Fitting a minibinder to a Streptomyces NUDIX protein

The surface covered by this binder is a patch of helices and neighbouring loops on a NUDIX domain-containing protein from Streptomyces, where hydrophobic side chains lie among polar and charged ones. All structures and changes in binding described here are computed, not measured.

Target: MPQTATDSPSAPSPELPRITRPLTVRVTLLATTRDNHVLMVRDPHIEGGWQLPSGTVPPGDCPVRTARHLSVSQTGYYQEATHALAITLEHGPSGLPIALDYILDGGRTDTPPCDAASLTAGAGWRPMRELLESLPLVQNALLALAHGERVPVLVNGDRPAADWPEPDAEDQSA

Starting binder, 75 residues: RRRRRSRRRELLEELAEEIKKAKGDKKAYKELYEDFKKLFPKPTNPEDRKLLFKIFIIFQEVLSDFEKKEKKEKR

In silico complex, binder last:
């Protein structure tokens, strides 16, 4: 008699309540120069290939903070990227969504402020034409950049704080 | 509306000719670029996006050459 109380166990079949797997969130940095070079890194999967700096946003983090981290760790060139040029939902082979990808505006500098000595090994300023055969997301991001079209990346509806509170062990702010 | 190879080539060829006419004149080149940007604010299909992006890349290469020359001449 008490088993039919309000603590009914979830019935996974009727509604598939186990669809709680979060989408992977990825961020890619698009930093440019006045003479139209783009900050890139060696592609670890394609010999001789280059790609834009990118990474997965860890749980409890945000695209802005992640982009700041990967700009230094992957390239040695610090950038604050607070605006998205393009965002896409990625579907896997089964047609299910698997990722949400942000291309963030890494800003434009007059000239590269540094040569190879300042950049991480495997990073470099590459001519923008090397993106000619890039993915549609990157092409749309560059077209958006040309038009000054971008949106702020917000965290819980607000602009990210410059001195974000130190996360606890769960990587969450209180 | 209609996808044609000749239309895409014609647009690219027209742009290349106009860039050549602007050779050595950064102001004329910038005006051409601003006019071109009005052509691609909203590509409506993948083929138009690819074409407009190729043209955009051509503009960026030429502009970077102007920036390099301008800096050399000022030194």
């Amino acid at each position: 008699m008490p088993q039919t109380a309000t603590d009914s166990p979830s019935a996974p079949s009727p509604e598939l309540p186990r669809i709680t797997r979060p989408l992977t969130v990825r961020v890619t940095l698009l930093a440019t120069t006045r003479d139209n070079h783009v900050l890139m890194v060696r592609d670890p999967h394609i010999e001789g290939g280059w790609q834009l700096p990118s990474g997965t946003v860890p749980p409890g983090d945000c695209p802005v903070r992640t982009a700041r981290h990967l700009s230094v760790s992957q390239t040695g060139y610090y950038q604050e990227a607070t605006h998205a040029l393009a965002i896409t939902l990625e579907h896997g082979p089964s047609g299910l969504p698997i990722a949400l990808d942000y291309i963030l505006d890494g800003g434009r500098t007059d000239t590269p402020p540094c040569d190879a000595a300042s950049l991480t090994a495997g990073a470099g300023w590459r001519p923008m034409r090397e993106l000619l055969e890039s993915l549609p997301l990157v092409q749309n991001a560059l077209l958006a950049l040309a038009h000054g079209e971008r949106v702020p990346v917000l965290v819980n509806g607000d602009r990210p704080a410059a001195d974000w509170p130190e996360p606890d062990a769960e990587d969450q702010s209180a | 509306r209609r996808r044609r190879r000749s239309r895409r080539r014609e647009l690219l060829e027209e742009l290349a000719e106009e860039i050549k006419k602007a050779k050595g004149d950064k102001k004329a080149y910038k005006e051409l670029y601003e006019d071109f940007k009005k052509l691609f604010p909203k590509p409506t299909n993948p083929e138009d996006r690819k074409l407009l992006f190729k043209i955009f890349i051509i503009f960026q290469e030429v502009l970077s050459d102007f920036e390099k020359k301008e800096k050399k001449e000022k030194r």

In the starting model, the binder's third helix lays Phe53, Phe56 and Ile57 across a patch that includes target Met128, Leu132, Leu142 and Leu143. Binder Arg49, Gln60 and Glu61 make polar contacts around it. Each round changes the current lead, initially this starting design.

Round 1. What is the verdict on p.Pro41Tyr with p.Phe53Asn? Prediction: highly detrimental. Binder Pro41 is a loop residue with no steady target contact, while Phe53 rests on target Leu131, Leu132, Gln139, Leu142 and Leu143. The variant has no reliable bound structure, and this round alone cannot assign blame.

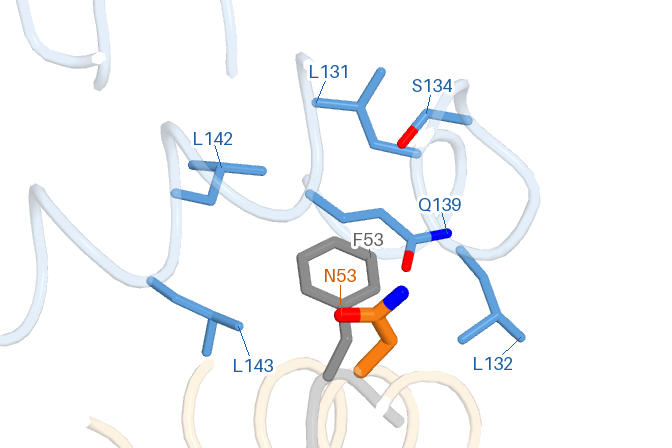
Binder p.Phe53Asn, laid onto the earlier pose, near target Leu132, Gln139 and Leu143, with the old side chain gray, the new orange and target residues blue. Dashes in these pictures mark polar contacts in a single prediction; a bond that most other predictions lack is treated as absent in the text.

Round 2. With p.Phe53Tyr and p.Lys68Asp, does the binder become less sticky? Prediction: yes, much less. Binder Lys68, further along the third helix, has no steady contact to lose, and the variant cannot be placed with confidence. A hydroxyl may sit badly among the target's leucines, but the charge reversal could also matter.

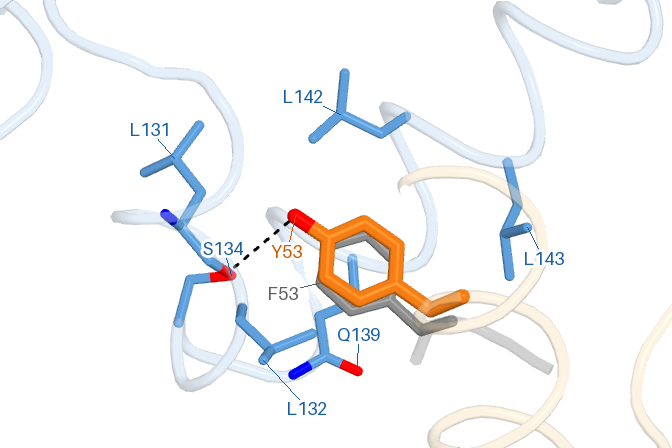
Binder p.Phe53Tyr near target Leu131, Leu132, Leu142 and Leu143.

Round 3. Is binding impaired by p.Arg49Val? Prediction: yes, severely. Binder Arg49 lies against target Pro136, Gln139 and Asn140, hydrogen bonding to Gln139. Valine cannot make that bond and is a poorer helix former, but no dependable pose emerges to show what matters.

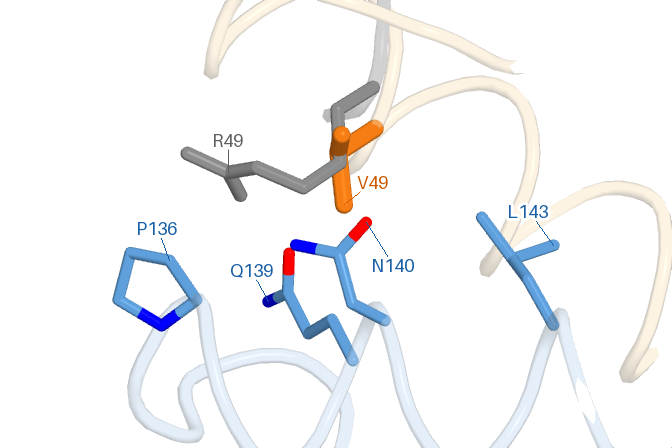
Binder p.Arg49Val near target Pro136, Gln139 and Asn140.

Round 4. Would p.Ile57Val bind more weakly than the current lead, or more strongly? Prediction: more weakly, most likely. Binder Ile57 touches target Met128, Arg129 and Leu132. Valine, one carbon smaller, keeps the last two but misses Met128, suggesting that isoleucine's reach is useful.

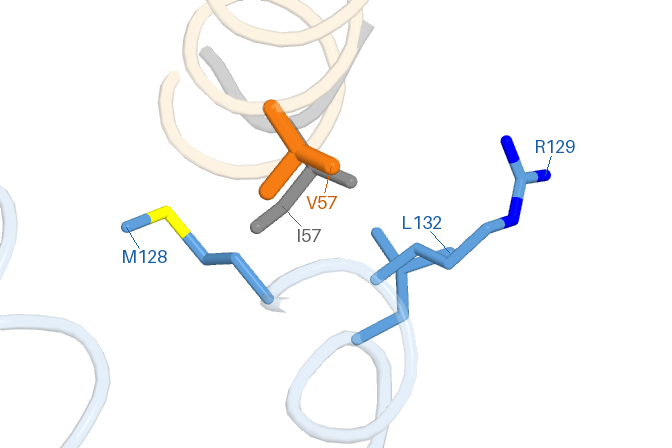
Binder p.Ile57Val near target Met128, Arg129 and Leu132.

Round 5. True or false: p.Glu61Arg with p.Leu63Phe strengthens binding. Prediction: false; binding weakens. Binder Glu61 forms a salt bridge with target Arg129, whereas Leu63 only grazes target Asn36. Facing one arginine with another plausibly causes repulsion, though the pose is uncertain and the phenylalanine may contribute.

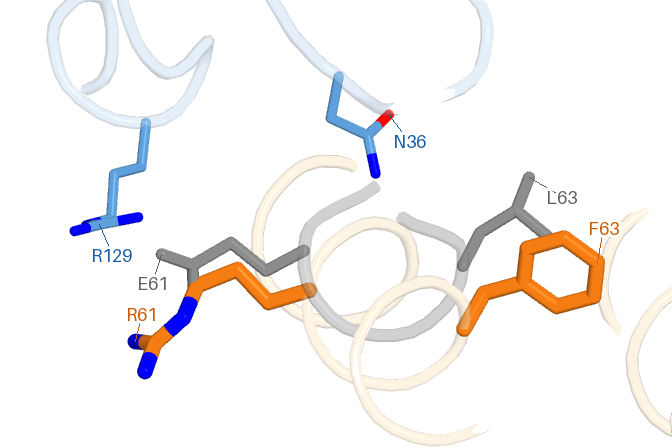
Binder p.Glu61Arg and p.Leu63Phe near target Arg129 and Asn36.

Round 6. What is the verdict on p.Phe53Asn alone? Prediction: neutral. Asparagine gives up target Leu131 and Leu132, but stays against Leu142 and Leu143 and hydrogen bonds to Gln139 and the backbone of Leu143. Binder Lys50 gains a salt bridge to target Glu133, while Arg49 loses its hydrogen bond. New polar contacts seem to offset lost packing, which points to p.Pro41Tyr, alone or in combination, as the trouble in round 1.

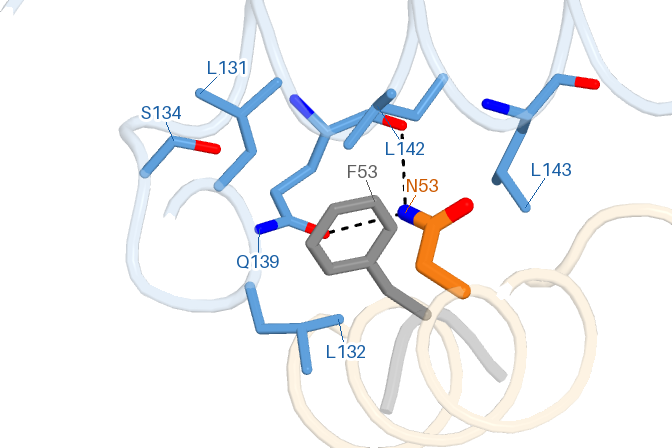
Binder p.Phe53Asn near target Gln139, Leu142 and Leu143.

Round 7. Do p.Arg49Leu and p.Phe53Ile make the binder less sticky? Prediction: yes, far less. The pair removes both the arginine that bonds to target Gln139 and the ring beside the target's leucines. No credible pose results, so staying hydrophobic at 53 is apparently no guarantee, though either change could be responsible.

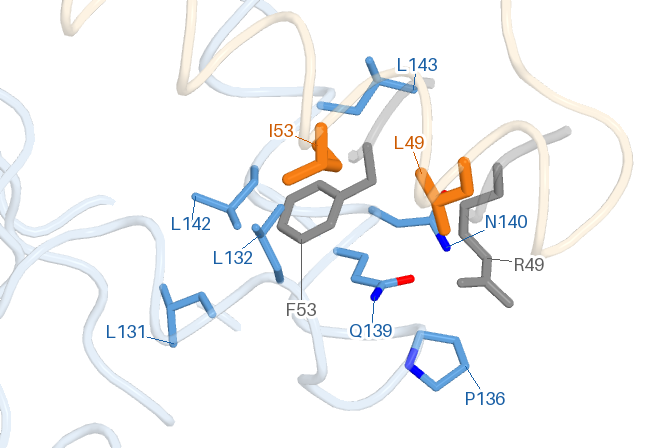
Binder p.Arg49Leu and p.Phe53Ile near target Pro136, Leu132, Gln139 and Leu143.

Round 8. Is binding impaired by p.Phe53Val with p.Lys68His? Prediction: no, it is roughly preserved. Binder Val53 reaches only target Gln139 and Leu143, and His68, like the lysine, makes no steady contact. Binder Phe56 and Gln60 also lose contacts, so the thinner interface does not explain the tolerance.

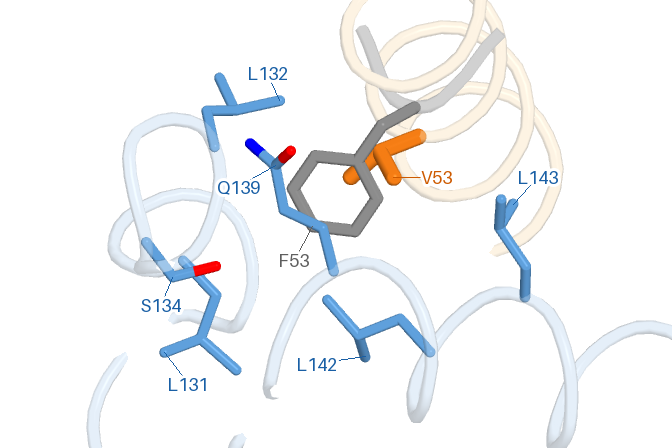
Binder p.Phe53Val near target Leu132, Gln139 and Leu143.

Round 9. Would p.Lys68Leu bind more weakly or more strongly? Prediction: probably neither; the two are roughly equal. Neither lysine nor leucine at binder position 68 steadily touches the target, so the positive charge appears dispensable.

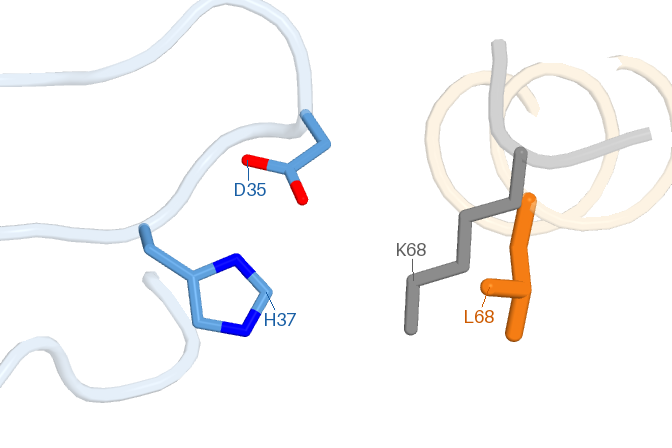
Binder p.Lys68Leu with target Asp35 and His37.

Round 10. True or false: p.Lys68Arg strengthens binding. Prediction: false; binding is essentially unchanged. Arginine keeps the charge and offers more hydrogen bond donors, but finds no lasting partner on the target either.

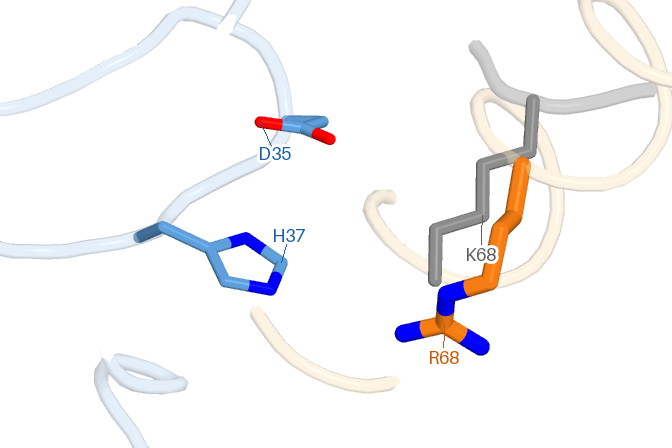
Binder p.Lys68Arg with target Asp35 and His37.

Round 11. What is the verdict on p.Arg49Asn? Prediction: detrimental. Asparagine is polar, but much shorter than the arginine that reaches target Gln139, and it is also a poor helix former. With no trustworthy pose, the cause stays open.

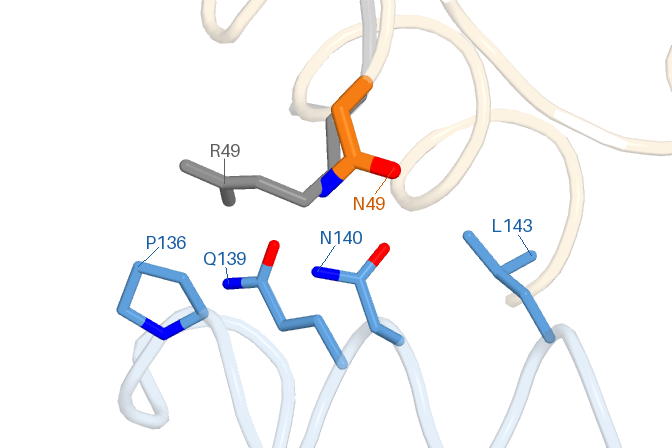
Binder p.Arg49Asn near target Pro136, Gln139 and Asn140.

Round 12. With p.Lys50Tyr and p.Ile57Tyr, does the binder become less sticky? Prediction: yes, by a wide margin. Binder Lys50 just brushes target Gln139, while Ile57 nestles against Met128, Arg129 and Leu132. A large ring may not fit there, but the changes come together and leave the binder's placement unresolved.

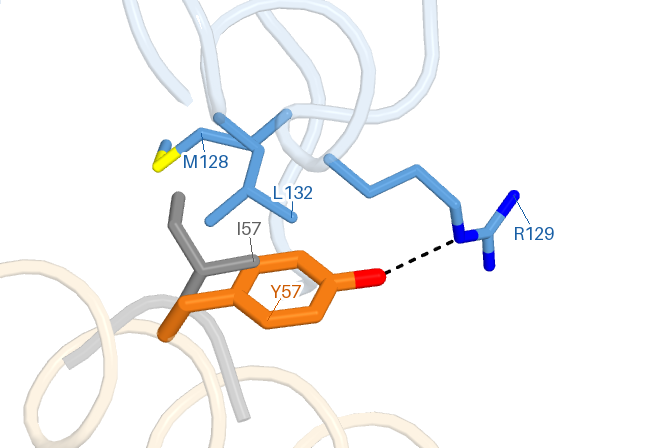
Binder p.Ile57Tyr near target Met128, Arg129 and Leu132.

Round 13. Is binding impaired by p.Pro41Asp with p.Leu63Ile? Prediction: yes, it is impaired. Binder Asp41 gains a contact with target His147, and Ile63 loses leucine's faint touch on Asn36. These contacts hardly explain the decline; proline may help hold the loop's shape.

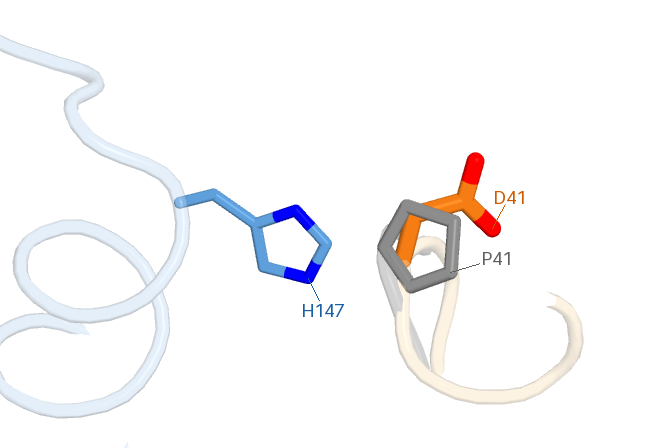
Binder p.Pro41Asp near target His147.

Round 14. Would p.Pro41Tyr with p.Ile57Tyr bind more weakly or more strongly? Prediction: much more weakly, most likely. The binder loses its loop proline and the isoleucine facing target Met128, and no convincing complex forms in the model. Both changes appear in earlier poor pairs, but neither is isolated.

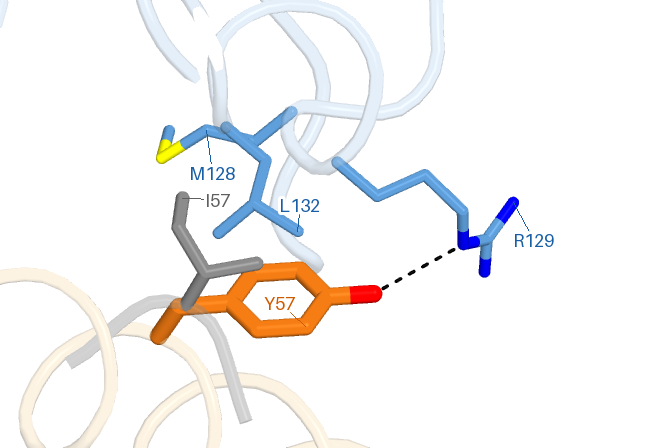
Binder p.Ile57Tyr beside target Met128, Arg129 and Leu132.

Round 15. True or false: p.Phe40Tyr with p.Leu52Tyr strengthens binding. Prediction: true, binding improves. Binder Phe40, in the loop, only skims target His147, and Leu52, in the third helix, only skims Leu143. Both tyrosines now press on Leu143 and His147, and Tyr52 hydrogen bonds to His147. A ring with a polar tip seems to suit this partly hydrophobic edge, although the credit belongs to the pair. This variant becomes the current lead.

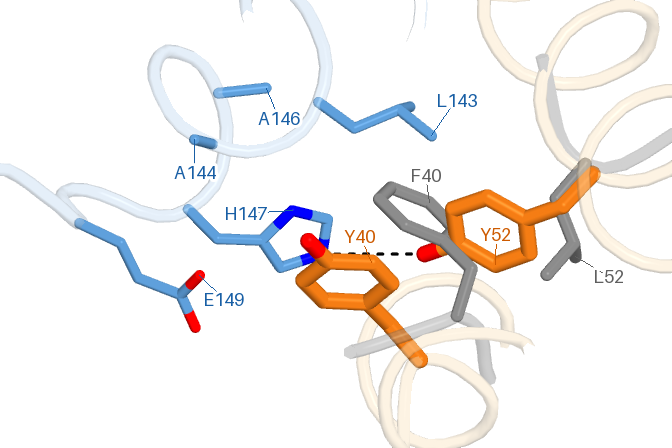
Binder p.Phe40Tyr and p.Leu52Tyr near target Leu143, His147 and Glu149.

Round 16. What is the verdict on p.Arg49Val in the new lead? Prediction: detrimental. Binder Arg49 here touches target Pro136 and hydrogen bonds to Gln139; valine loses both and makes only glancing contact with Asn140 and Leu143. Binder Phe56 also slips off target Met128, and Gln60 loses its packing against Asn36.

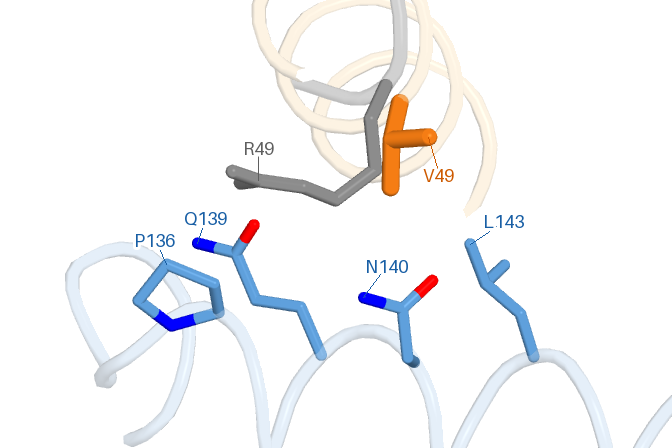
Binder p.Arg49Val near target Gln139, Asn140 and Leu143.

Round 17. With p.Arg49Ala, does the binder become less sticky? Prediction: no, it becomes stickier. Alanine drops the contacts with target Pro136 and Gln139 and makes no steady ones of its own. Binder Tyr40 gains a hydrogen bond to target Glu149 and Lys42 meets Leu143, while Tyr52 lets go of His147 and Phe56 of Met128. Arginine's bond is thus dispensable here. Perhaps small, helix-friendly alanine lets the binder settle in a way that valine and asparagine do not. The change is kept.

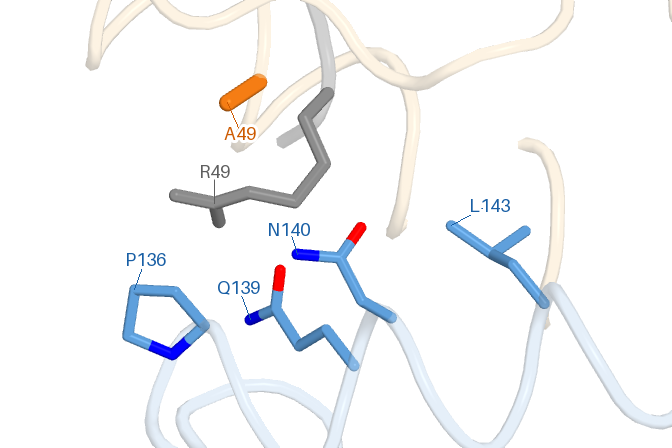
Binder p.Arg49Ala near target Pro136, Gln139, Asn140 and Leu143.

The best design carries p.Phe40Tyr, p.Arg49Ala and p.Leu52Tyr. Its interface is confidently modelled, and it is predicted to bind far better than the start.

Final binder: RRRRRSRRRELLEELAEEIKKAKGDKKAYKELYEDFKKLYPKPTNPEDAKLYFKIFIIFQEVLSDFEKKEKKEKR

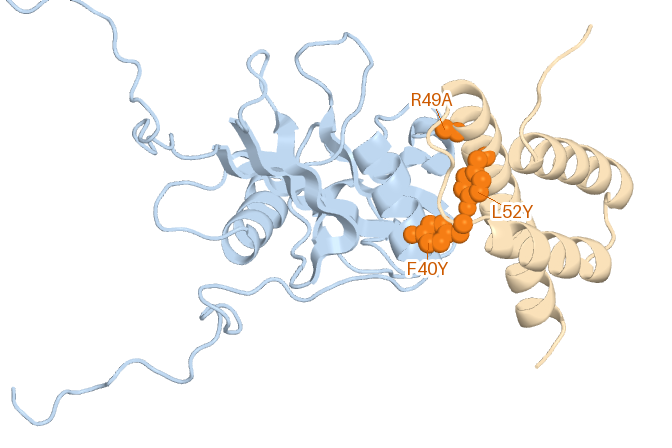
The whole final complex, with the target pale blue, the binder pale orange and side chains that differ from the start as orange spheres.

For this target, the predictions favor a hydrophobic centre: binder Phe53 and Phe56 over target Leu142 and Leu143, and isoleucine at 57 reaching Met128 and Leu132. Position 53 has some latitude, accepting asparagine and, alongside His68, valine. At the edge they favor the tyrosine pair at 40 and 52, both on target Leu143, with Tyr40 extending to His147 and Glu149. Alanine does best at 49, though it is tried only with those tyrosines. Binder Glu61 supplies a negative charge for target Arg129, Gln60 and Ser64 hydrogen bond to the target backbone at Asn36 and Arg34, and position 68 tolerates several side chains.

The predictions argue against valine or asparagine at 49 and valine at 57. On the weaker evidence of paired changes, they also discourage tyrosine at 57, tyrosine or isoleucine at 53, replacing Pro41 and reversing the charge at 61.